The target is a chalcone isomerase family protein from Alteromonadales, possibly a single domain of it.

Target sequence: MKQLITALVLVLGLTQAAFAKEVAGVKIPDSIKAGDAELALNGAGLREKFMFDVYVGGLYLGQKTSDAAKVINADEPMAIKLHMLRDVSGEKMVNATREGFENATNGNTATIQNKIDSFLAVFGDEATENNVYDMVYVPGKGVEVYVNGKLSNTIEGTDFKKALFGIWLSDKPAQESLRDEMLGS

Starting binder: SEHSEEEQREFIAFMLGNGLSREQAELGLRVYLDSPKPRSEEERRQAMEFIVRAYRDGTFERILLRAQ

Folding the sequences together gives this model.
């Protein structure tokens, strides 16, 4: 009796501790970790392509802001989460992401091209519905790339971090409405 | 690889049959091919009908903005 009640409270406590915002039928956690830092959800929105909702994108920060340049340029813990809403071929994910890097850097990708190529490998043959990609920036370490909670790669350098976050948050974002939603606007 | 030549021809024929020009149909096809693959024949038809409505409603520019 006592042990069952204790176990139930622990289960309920865990579900309550993982508070979530629902976007397009998907629960997006209110917080995640970057190293020792606890990050709060700053905002989340939908990536749309043609008539399809492709993924939910979320931005996680230590302190909320709507200032894109501050987020892009800060050497602070932060993360972007992508939660897939449908299957997308790896080729299409790579092509869209490569274009995102070009736009975010105004075509100046040469010095980080090896890092970009390393990141793009994360998509494999297909990004399947409900796959989750977390790009977690840890100062002094780099961008940790998680697939469904499992660390896949760590890519060093603030140059890469700025370009990567710029895909969603720069003046030439993947999608303006998604940038605005991620920034809490 | 995700869209056969037959599917592409059917796409063009559908657009022409709904009053789009060849140029409009080919632009719509490029948008369609760059998007995620439809899950079913029903979703495919919905996608084609969406493009037709966008031309008729004068909202095709929004489709181009959504392409990337």
């Amino acid at each position: 009796m006592k042990q069952l009640i204790t176990a139930l409270v622990l289960v309920l406590g865990l579900t309550q501790a993982a508070f979530a915002k629902e976007v397009a039928g998907v629960k997006i956690p209110d917080s995640i970790k970057a190293g020792d830092a606890e990050l709060a959800l700053n905002g989340a929105g939908l990536r749309e392509k043609f008539m399809f909702d492709v993924y939910v994108g979320g931005l996680y920060l230590g302190q909320k802001t709507s200032d894109a340049a501050k987020v892009i340029n800060a050497d602070e813990p932060m993360a972007i989460k992508l939660h897939m809403l449908r299957d997308v071929s790896g080729e299409k994910m790579v092509n869209a992401t490569r274009e995102g890097f070009e736009n975010a850097t105004n075509g100046n990708t040469a010095t980080i091209q090896n890092k970009i190529d390393s990141f793009l490998a994360v998509f494999g043959d297909e990004a399947t519905e409900n796959n989750v990609y977390d790009m977690v920036y840890v100062p002094g370490k780099g961008v940790e790339v998680y697939v469904n909670g499992k660390l896949s790669n760590t890519i060093e350098g603030t140059d890469f971090k700025k370009a990567l976050f710029g895909i969603w948050l720069s003046d030439k974002p993947a999608q303006e409405s998604l940038r605005d939603e991620m920034l809490g606007s | 690889s995700e869209h056969s030549e037959e599917e592409q021809r059917e796409f063009i024929a559908f657009m022409l049959g709904n009053g789009l020009s060849r140029e409009q149909a080919e632009l719509g096809l490029r948008v369609y091919l760059d998007s995620p693959k439809p899950r079913s024949e029903e979703e495919r038809r919905q996608a084609m009908e969406f493009i037709v409505r966008a031309y008729r409603d004068g909202t095709f520019e929004r489709i181009l903005l959504r392409a990337q």

All structures and outcomes here are computed, and none has been checked by experiment.

## Step 1: Pro36 and Glu43

The binder's mutations are Pro36→Phe and Glu43→Leu. Pro36, in a loop, rests against target Lys49, Phe52, Arg86 and Val88, while Glu43, in helix 3, touches target Phe52 and forms a salt bridge with Arg86.

The variant ranks far lower and cannot be placed reliably on the target. Leucine cannot form the salt bridge, a possible cause, but the two effects are not separable.

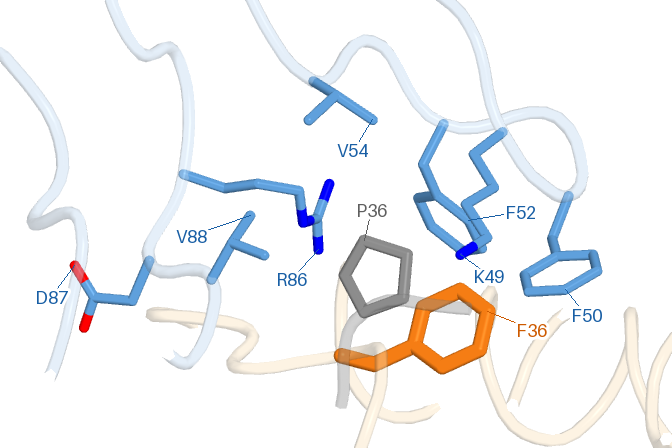
Pro36→Phe, with the old side chain gray, the new one orange, and target residues including Lys49, Phe52 and Arg86 blue. Here and below, any dashes link polar atoms that lie close in one sampled model; the text follows the consensus of the predictions, so the two can differ.

## Step 2: Pro36 and Arg66

Pro36→Ser is paired with Arg66→Lys. In helix 4, Arg66 only grazes target Arg47.

A much weaker binder is expected, and its position on the target is uncertain. Small, polar serine probably offers too little nonpolar surface to replace the proline ring, though Lys66 may contribute.

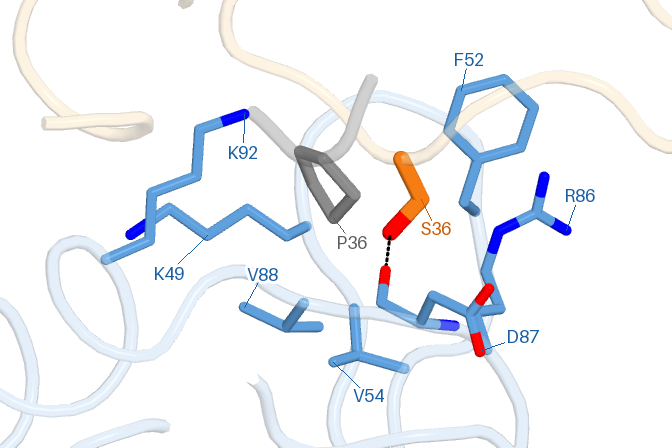
Pro36→Ser among target Lys49, Phe52, Arg86 and Val88.

## Step 3: Glu2 and Lys37

Two loop residues change, Glu2→Arg and Lys37→Arg. Glu2 hydrogen-bonds to target Ser89 and forms a salt bridge with Lys92; Lys37 bonds through its backbone to target Arg86.

The pair is computed to be unfavorable, with no dependable binding arrangement. A positive charge at position 2 may be repelled by the target's Lys92.

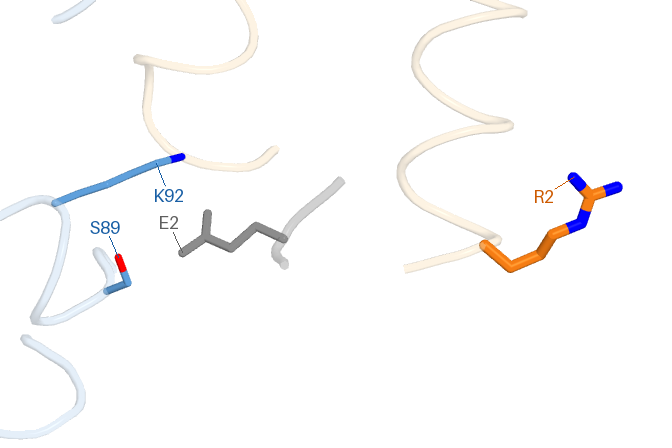
Glu2→Arg near target Ser89 and Lys92, with the variant laid onto the earlier design's pose.

## Step 4: Glu2 and Arg39

Glu2→Arg now comes with Arg39→Lys. In the loop, Arg39 hydrogen-bonds to the backbone of target Leu85, forms a salt bridge with Glu129 and lies against the like-charged Arg86.

This variant is predicted to bind more weakly. Arg2 finds no lasting partner, and binder Pro36 loses target Val88. Lys39 keeps the salt bridge but not the Leu85 bond, perhaps because lysine donates hydrogen bonds over a shorter span than arginine.

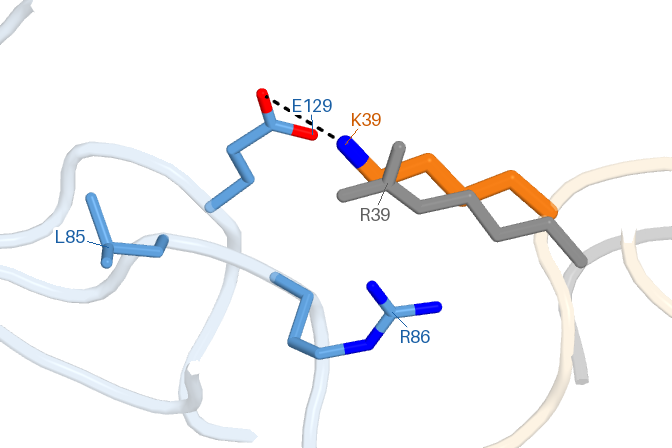
Arg39→Lys beside target Leu85, Arg86 and Glu129.

## Step 5: Phe50 and Ile63

The binder receives Phe50→Tyr and Ile63→Leu. Its Phe50, in helix 3, lies against the target's own Phe50 and Met51; Ile63, in helix 4, only brushes target Phe50.

The result ranks higher and becomes the best design so far. Tyr50 retains the ring's contacts, Leu63 settles against target Phe50, and the backbone of binder Gln68 bonds to target Lys49, although Arg39 no longer leans on target Arg86. Closer packing around the target's aromatic ring is a plausible reason.

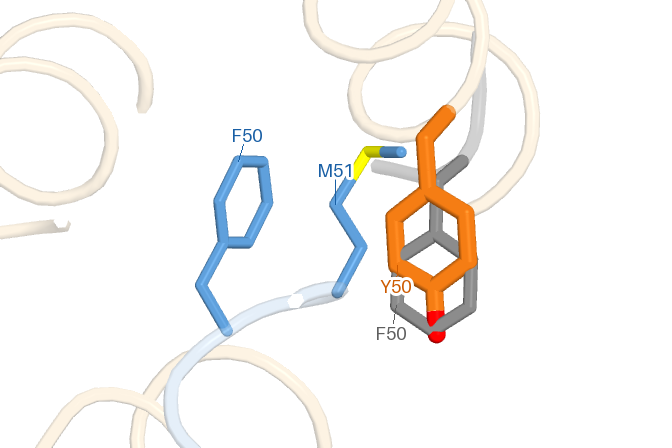
Binder Phe50→Tyr against target Phe50 and Met51.

## Step 6: Ser35 and Gln46

This step tests Ser35→Val and Gln46→Ala. Loop residue Ser35 touches target Phe50 and Phe52, and its backbone bonds to Lys92. Gln46, in helix 3, is just within reach of target Met51.

Weaker binding is predicted. Both positions keep their contacts, and binder Arg66 adds a backbone bond to target Lys49, so the contacts do not explain the decline.

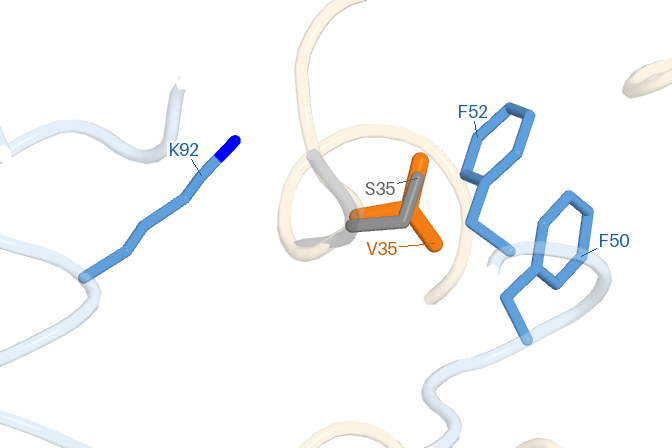
Ser35→Val beside target Phe50, Phe52 and Lys92.

## Step 7: Ala47 and Arg66

The mutations are Ala47→Met and Arg66→Glu. Ala47, in helix 3, touches target Phe50. In the best design so far, Arg66 has a salt bridge with target Glu48 and a bond between its backbone and that of target Phe50.

The combination is computed to be favorable and is carried forward. Met47 reaches both target Phe50 and Phe52, while Glu66 trades arginine's contacts for a backbone bond to target Lys49, which binder Ala67 and Gln68 release. Flexible methionine may fill space between the rings, and a negative charge may suit the nearby lysine.

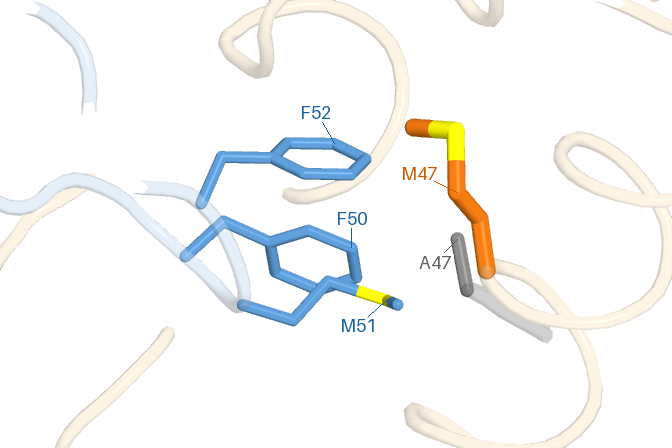
Ala47→Met near target Phe50, Met51 and Phe52.

## Step 8: Glu2 and Arg39

Glu2→Ile and Arg39→Phe replace charges with nonpolar groups. Glu2 engages target Ser89 and Lys92, and Arg39 holds target Leu85 and Glu129.

Binding is predicted to be far weaker, and no convincing complex emerges. Neither new side chain can form a hydrogen bond or salt bridge, which probably leaves polar target groups without partners.

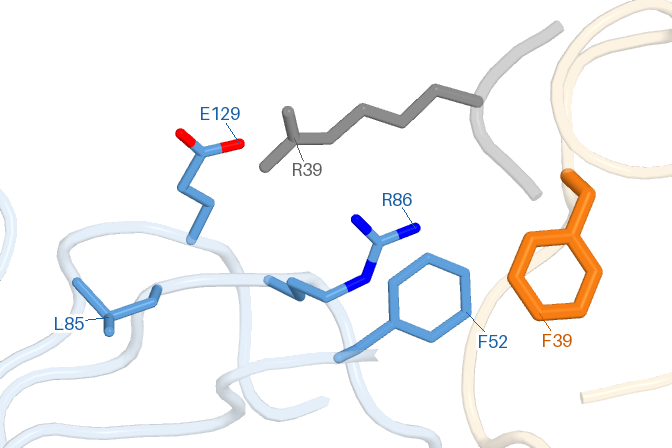
Arg39→Phe near target Leu85, Arg86 and Glu129, with the variant superimposed on the earlier design's pose.

## Step 9: Glu2 and Leu33

Glu2→Asp shortens the acid that meets target Ser89 and Lys92. It comes with Leu33→Phe in helix 2, where only the backbone bonds to target Lys92.

The ranking is essentially unchanged, and neither mutation is kept. Phe33 preserves the backbone bond, but Asp2 makes no steady contact. Glu2's interactions therefore seem dispensable, unless Phe33 compensates.

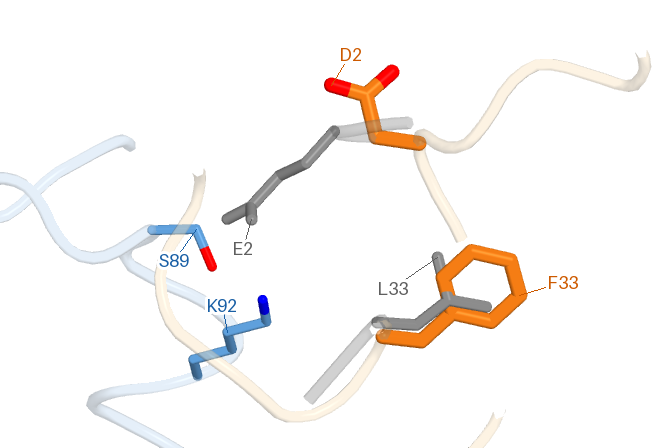
Glu2→Asp and Leu33→Phe with target Ser89 and Lys92.

## Step 10: Asp34 and Glu43

Next come Asp34→Gln and Glu43→Lys. Asp34, in helix 2, forms a salt bridge with target Lys49, as Glu43 does with target Arg86.

The change is computed to be strongly unfavorable, leaving the binder without a reliable placement. Both acids are gone, and Lys43 would face a like charge, so poor electrostatic matching is the likely cause.

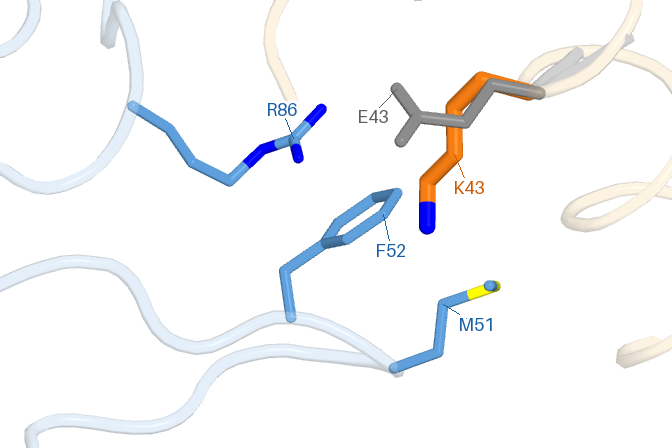
Glu43→Lys near target Phe52 and Arg86, with the variant overlaid on the earlier design's pose.

## Step 11: Pro36 and Pro38

Two loop prolines change, Pro36→Phe and Pro38→Phe. Pro36 currently touches target Lys49, Phe52 and Arg86, whereas Pro38 hardly reaches Arg86.

The variant is expected to be a stronger binder and is now the best design so far. Phe36 keeps proline's partners and adds target Val54, Val88 and Lys92, and Phe38 meets target Phe52. Nearby contacts shift, with binder Gln46 reaching target Met51 and Ile51 leaving target Phe50. The rings probably bury more nonpolar surface. Since Phe36 is accommodated here, Glu43→Leu becomes the main suspect in step 1, although the backgrounds differ.

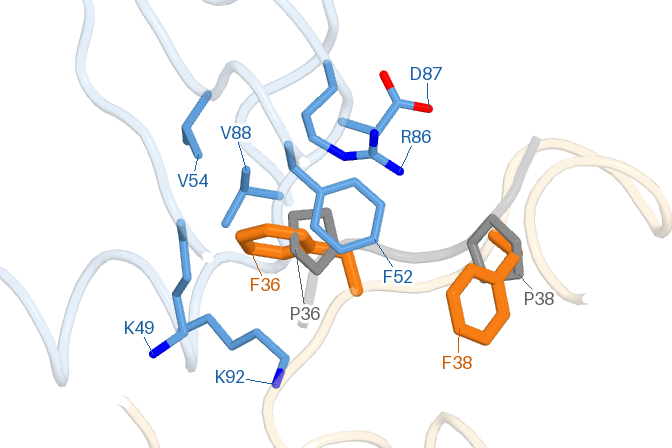
Pro36→Phe and Pro38→Phe among target Lys49, Phe52, Val54, Arg86, Val88 and Lys92.

## Step 12: Glu2 and Ala67

Glu2→Arg is combined with Ala67→Tyr. Glu2 has its salt bridge with target Lys92, and Ala67, in the final loop, skims target Phe50.

This design ranks far lower. Tyr67 does lie against target Phe50, but Arg2 has no stable partner, binder Asp34 takes up target Lys92, and binder Gln68 loses a hydrogen bond to target Glu99. The positive charge or a disturbed tail could be responsible.

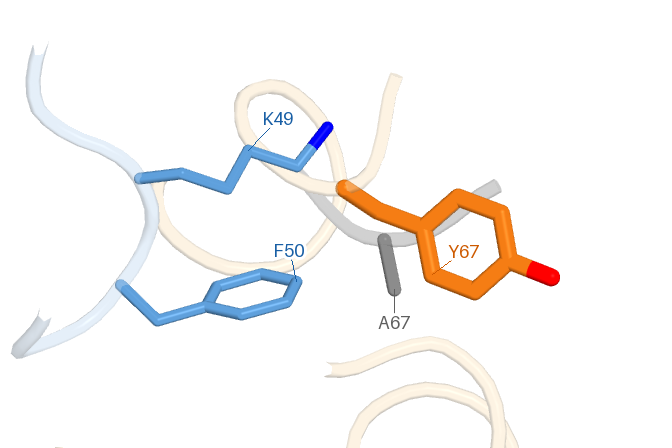
Ala67→Tyr near target Lys49 and Phe50.

## Step 13: Glu43 and Ala67

Glu43→Trp alters the residue that meets target Phe52 and Arg86, and Ala67→Leu enlarges the one at the edge of target Phe50.

Much weaker binding is predicted, with no trustworthy arrangement of the complex. As in steps 1 and 10, the acid facing target Arg86 is missing, which suggests it matters, though it is never changed alone.

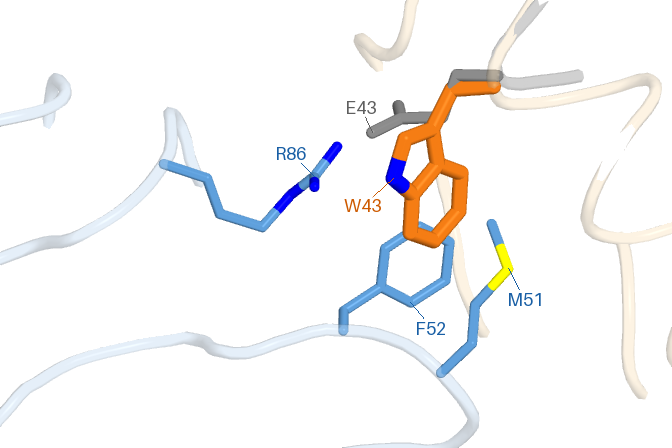
Glu43→Trp near target Met51, Phe52 and Arg86, with the variant placed on the earlier design's pose.

## Step 14: Ser35 and Tyr50

The mutations are Ser35→Asn and Tyr50→Trp. Ser35 touches target Phe50 and Phe52 and bonds to Lys92; Tyr50 lies against target Phe50 and Met51.

Together they are computed to be highly unfavorable. Trp50 keeps its partners, but Asn35 retains only target Phe52, and binder Asp34 and Glu66 each lose an interaction with target Phe50. Larger side chains may crowd the fit around that ring.

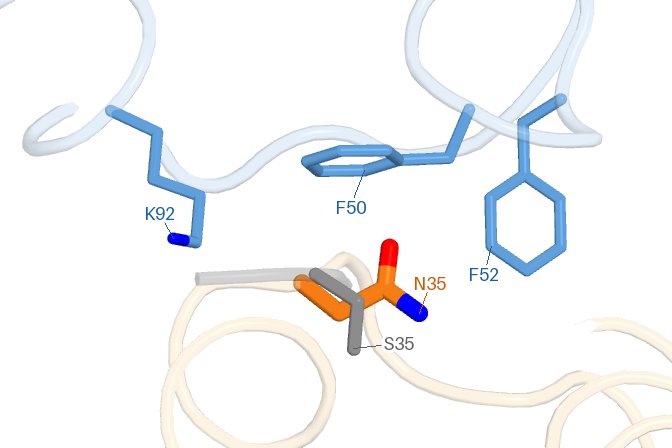
Ser35→Asn beside target Phe50, Phe52 and Lys92.

## Step 15: Ser35 and Phe38

Ser35→Ile is tried with Phe38→Trp. Both original residues touch target Phe52, and Ser35 also meets target Phe50 and Lys92.

The variant ranks lower. Ile35 keeps the aromatic contacts but loses the backbone bond, Trp38 scarcely reaches target Phe52, and binder Phe36 slips from target Lys49 and Phe52 toward Asp87. The added bulk seems to displace the loop.

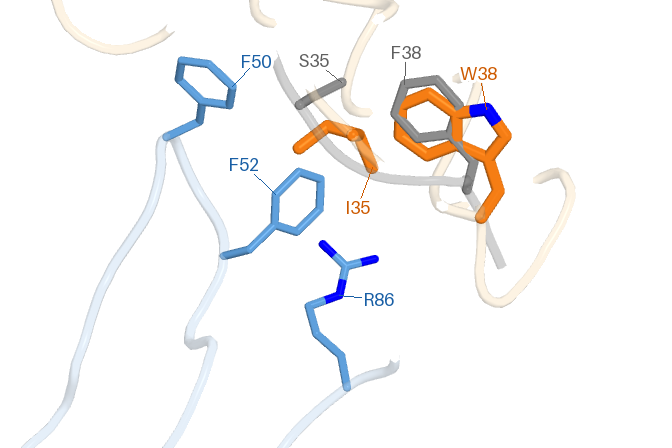
Ser35→Ile and Phe38→Trp near target Phe50, Phe52 and Arg86.

## Step 16: Phe36 and Arg39

Phe36→Arg comes with Arg39→Asn. Phe36 sits among target Lys49, Phe52, Val54, Arg86, Val88 and Lys92, while Arg39 holds target Leu85 and Glu129.

A far weaker binder is expected. Arg36 turns toward target Ser89 and forms a salt bridge with Glu126, Asn39 loses arginine's bonds, and binder Ser35 leaves both target rings. The new salt bridge evidently cannot make up for these losses; a greasy site lined with positive charges probably suits arginine poorly.

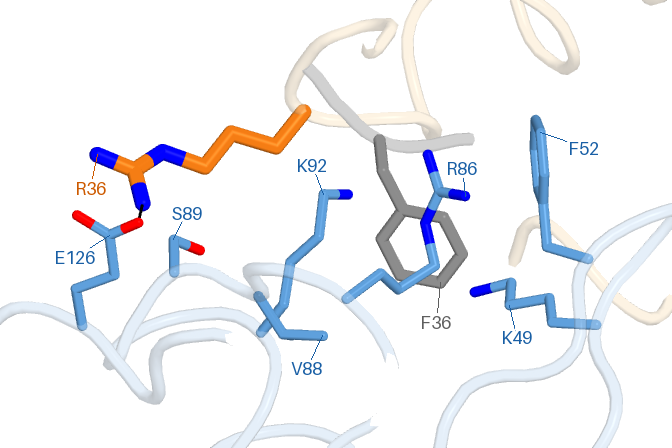
Phe36→Arg with target Phe52, Arg86, Ser89 and Glu126.

## What the target wants

The best design overall comes from step 11 and carries Pro36→Phe, Pro38→Phe, Ala47→Met, Phe50→Tyr, Ile63→Leu and Arg66→Glu. It ranks far higher than the start, and its interface is predicted with confidence.

Final binder: SEHSEEEQREFIAFMLGNGLSREQAELGLRVYLDSFKFRSEEERRQMMEYIVRAYRDGTFERLLLEAQ

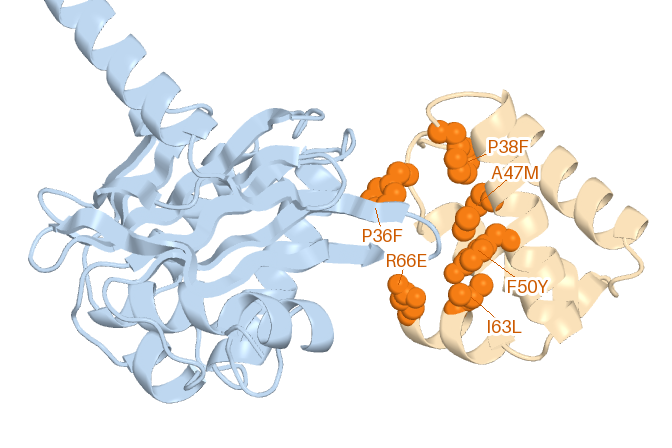
The final complex, with the target pale blue, the binder pale orange and the mutated side chains as orange spheres.

The predictions favor a nonpolar cover over the target's Phe50, Met51 and Phe52. The binder supplies it with aromatic rings at 36, 38 and 50, and aliphatic or flexible side chains at Val31, Met47 and Leu63. Phe36 also extends to target Val54 and Val88. These gains come in pairs, so individual credit remains uncertain.

Around that core, the predictions favor complementary charges: binder Glu43 for target Arg86, Asp34 and Glu66 near target Lys49, and Arg39 for target Glu129 and the Leu85 backbone. Position 35 appears to need a small residue such as serine.

Judging from the lower-ranked variants, avoid removing the acid at 43 or the arginine at 39, placing arginine at 2, or putting a polar side chain at 36. More bulk is no general remedy either, since every variant with a larger residue at 35 or 67, or tryptophan at 38 or 50, is predicted to bind more weakly.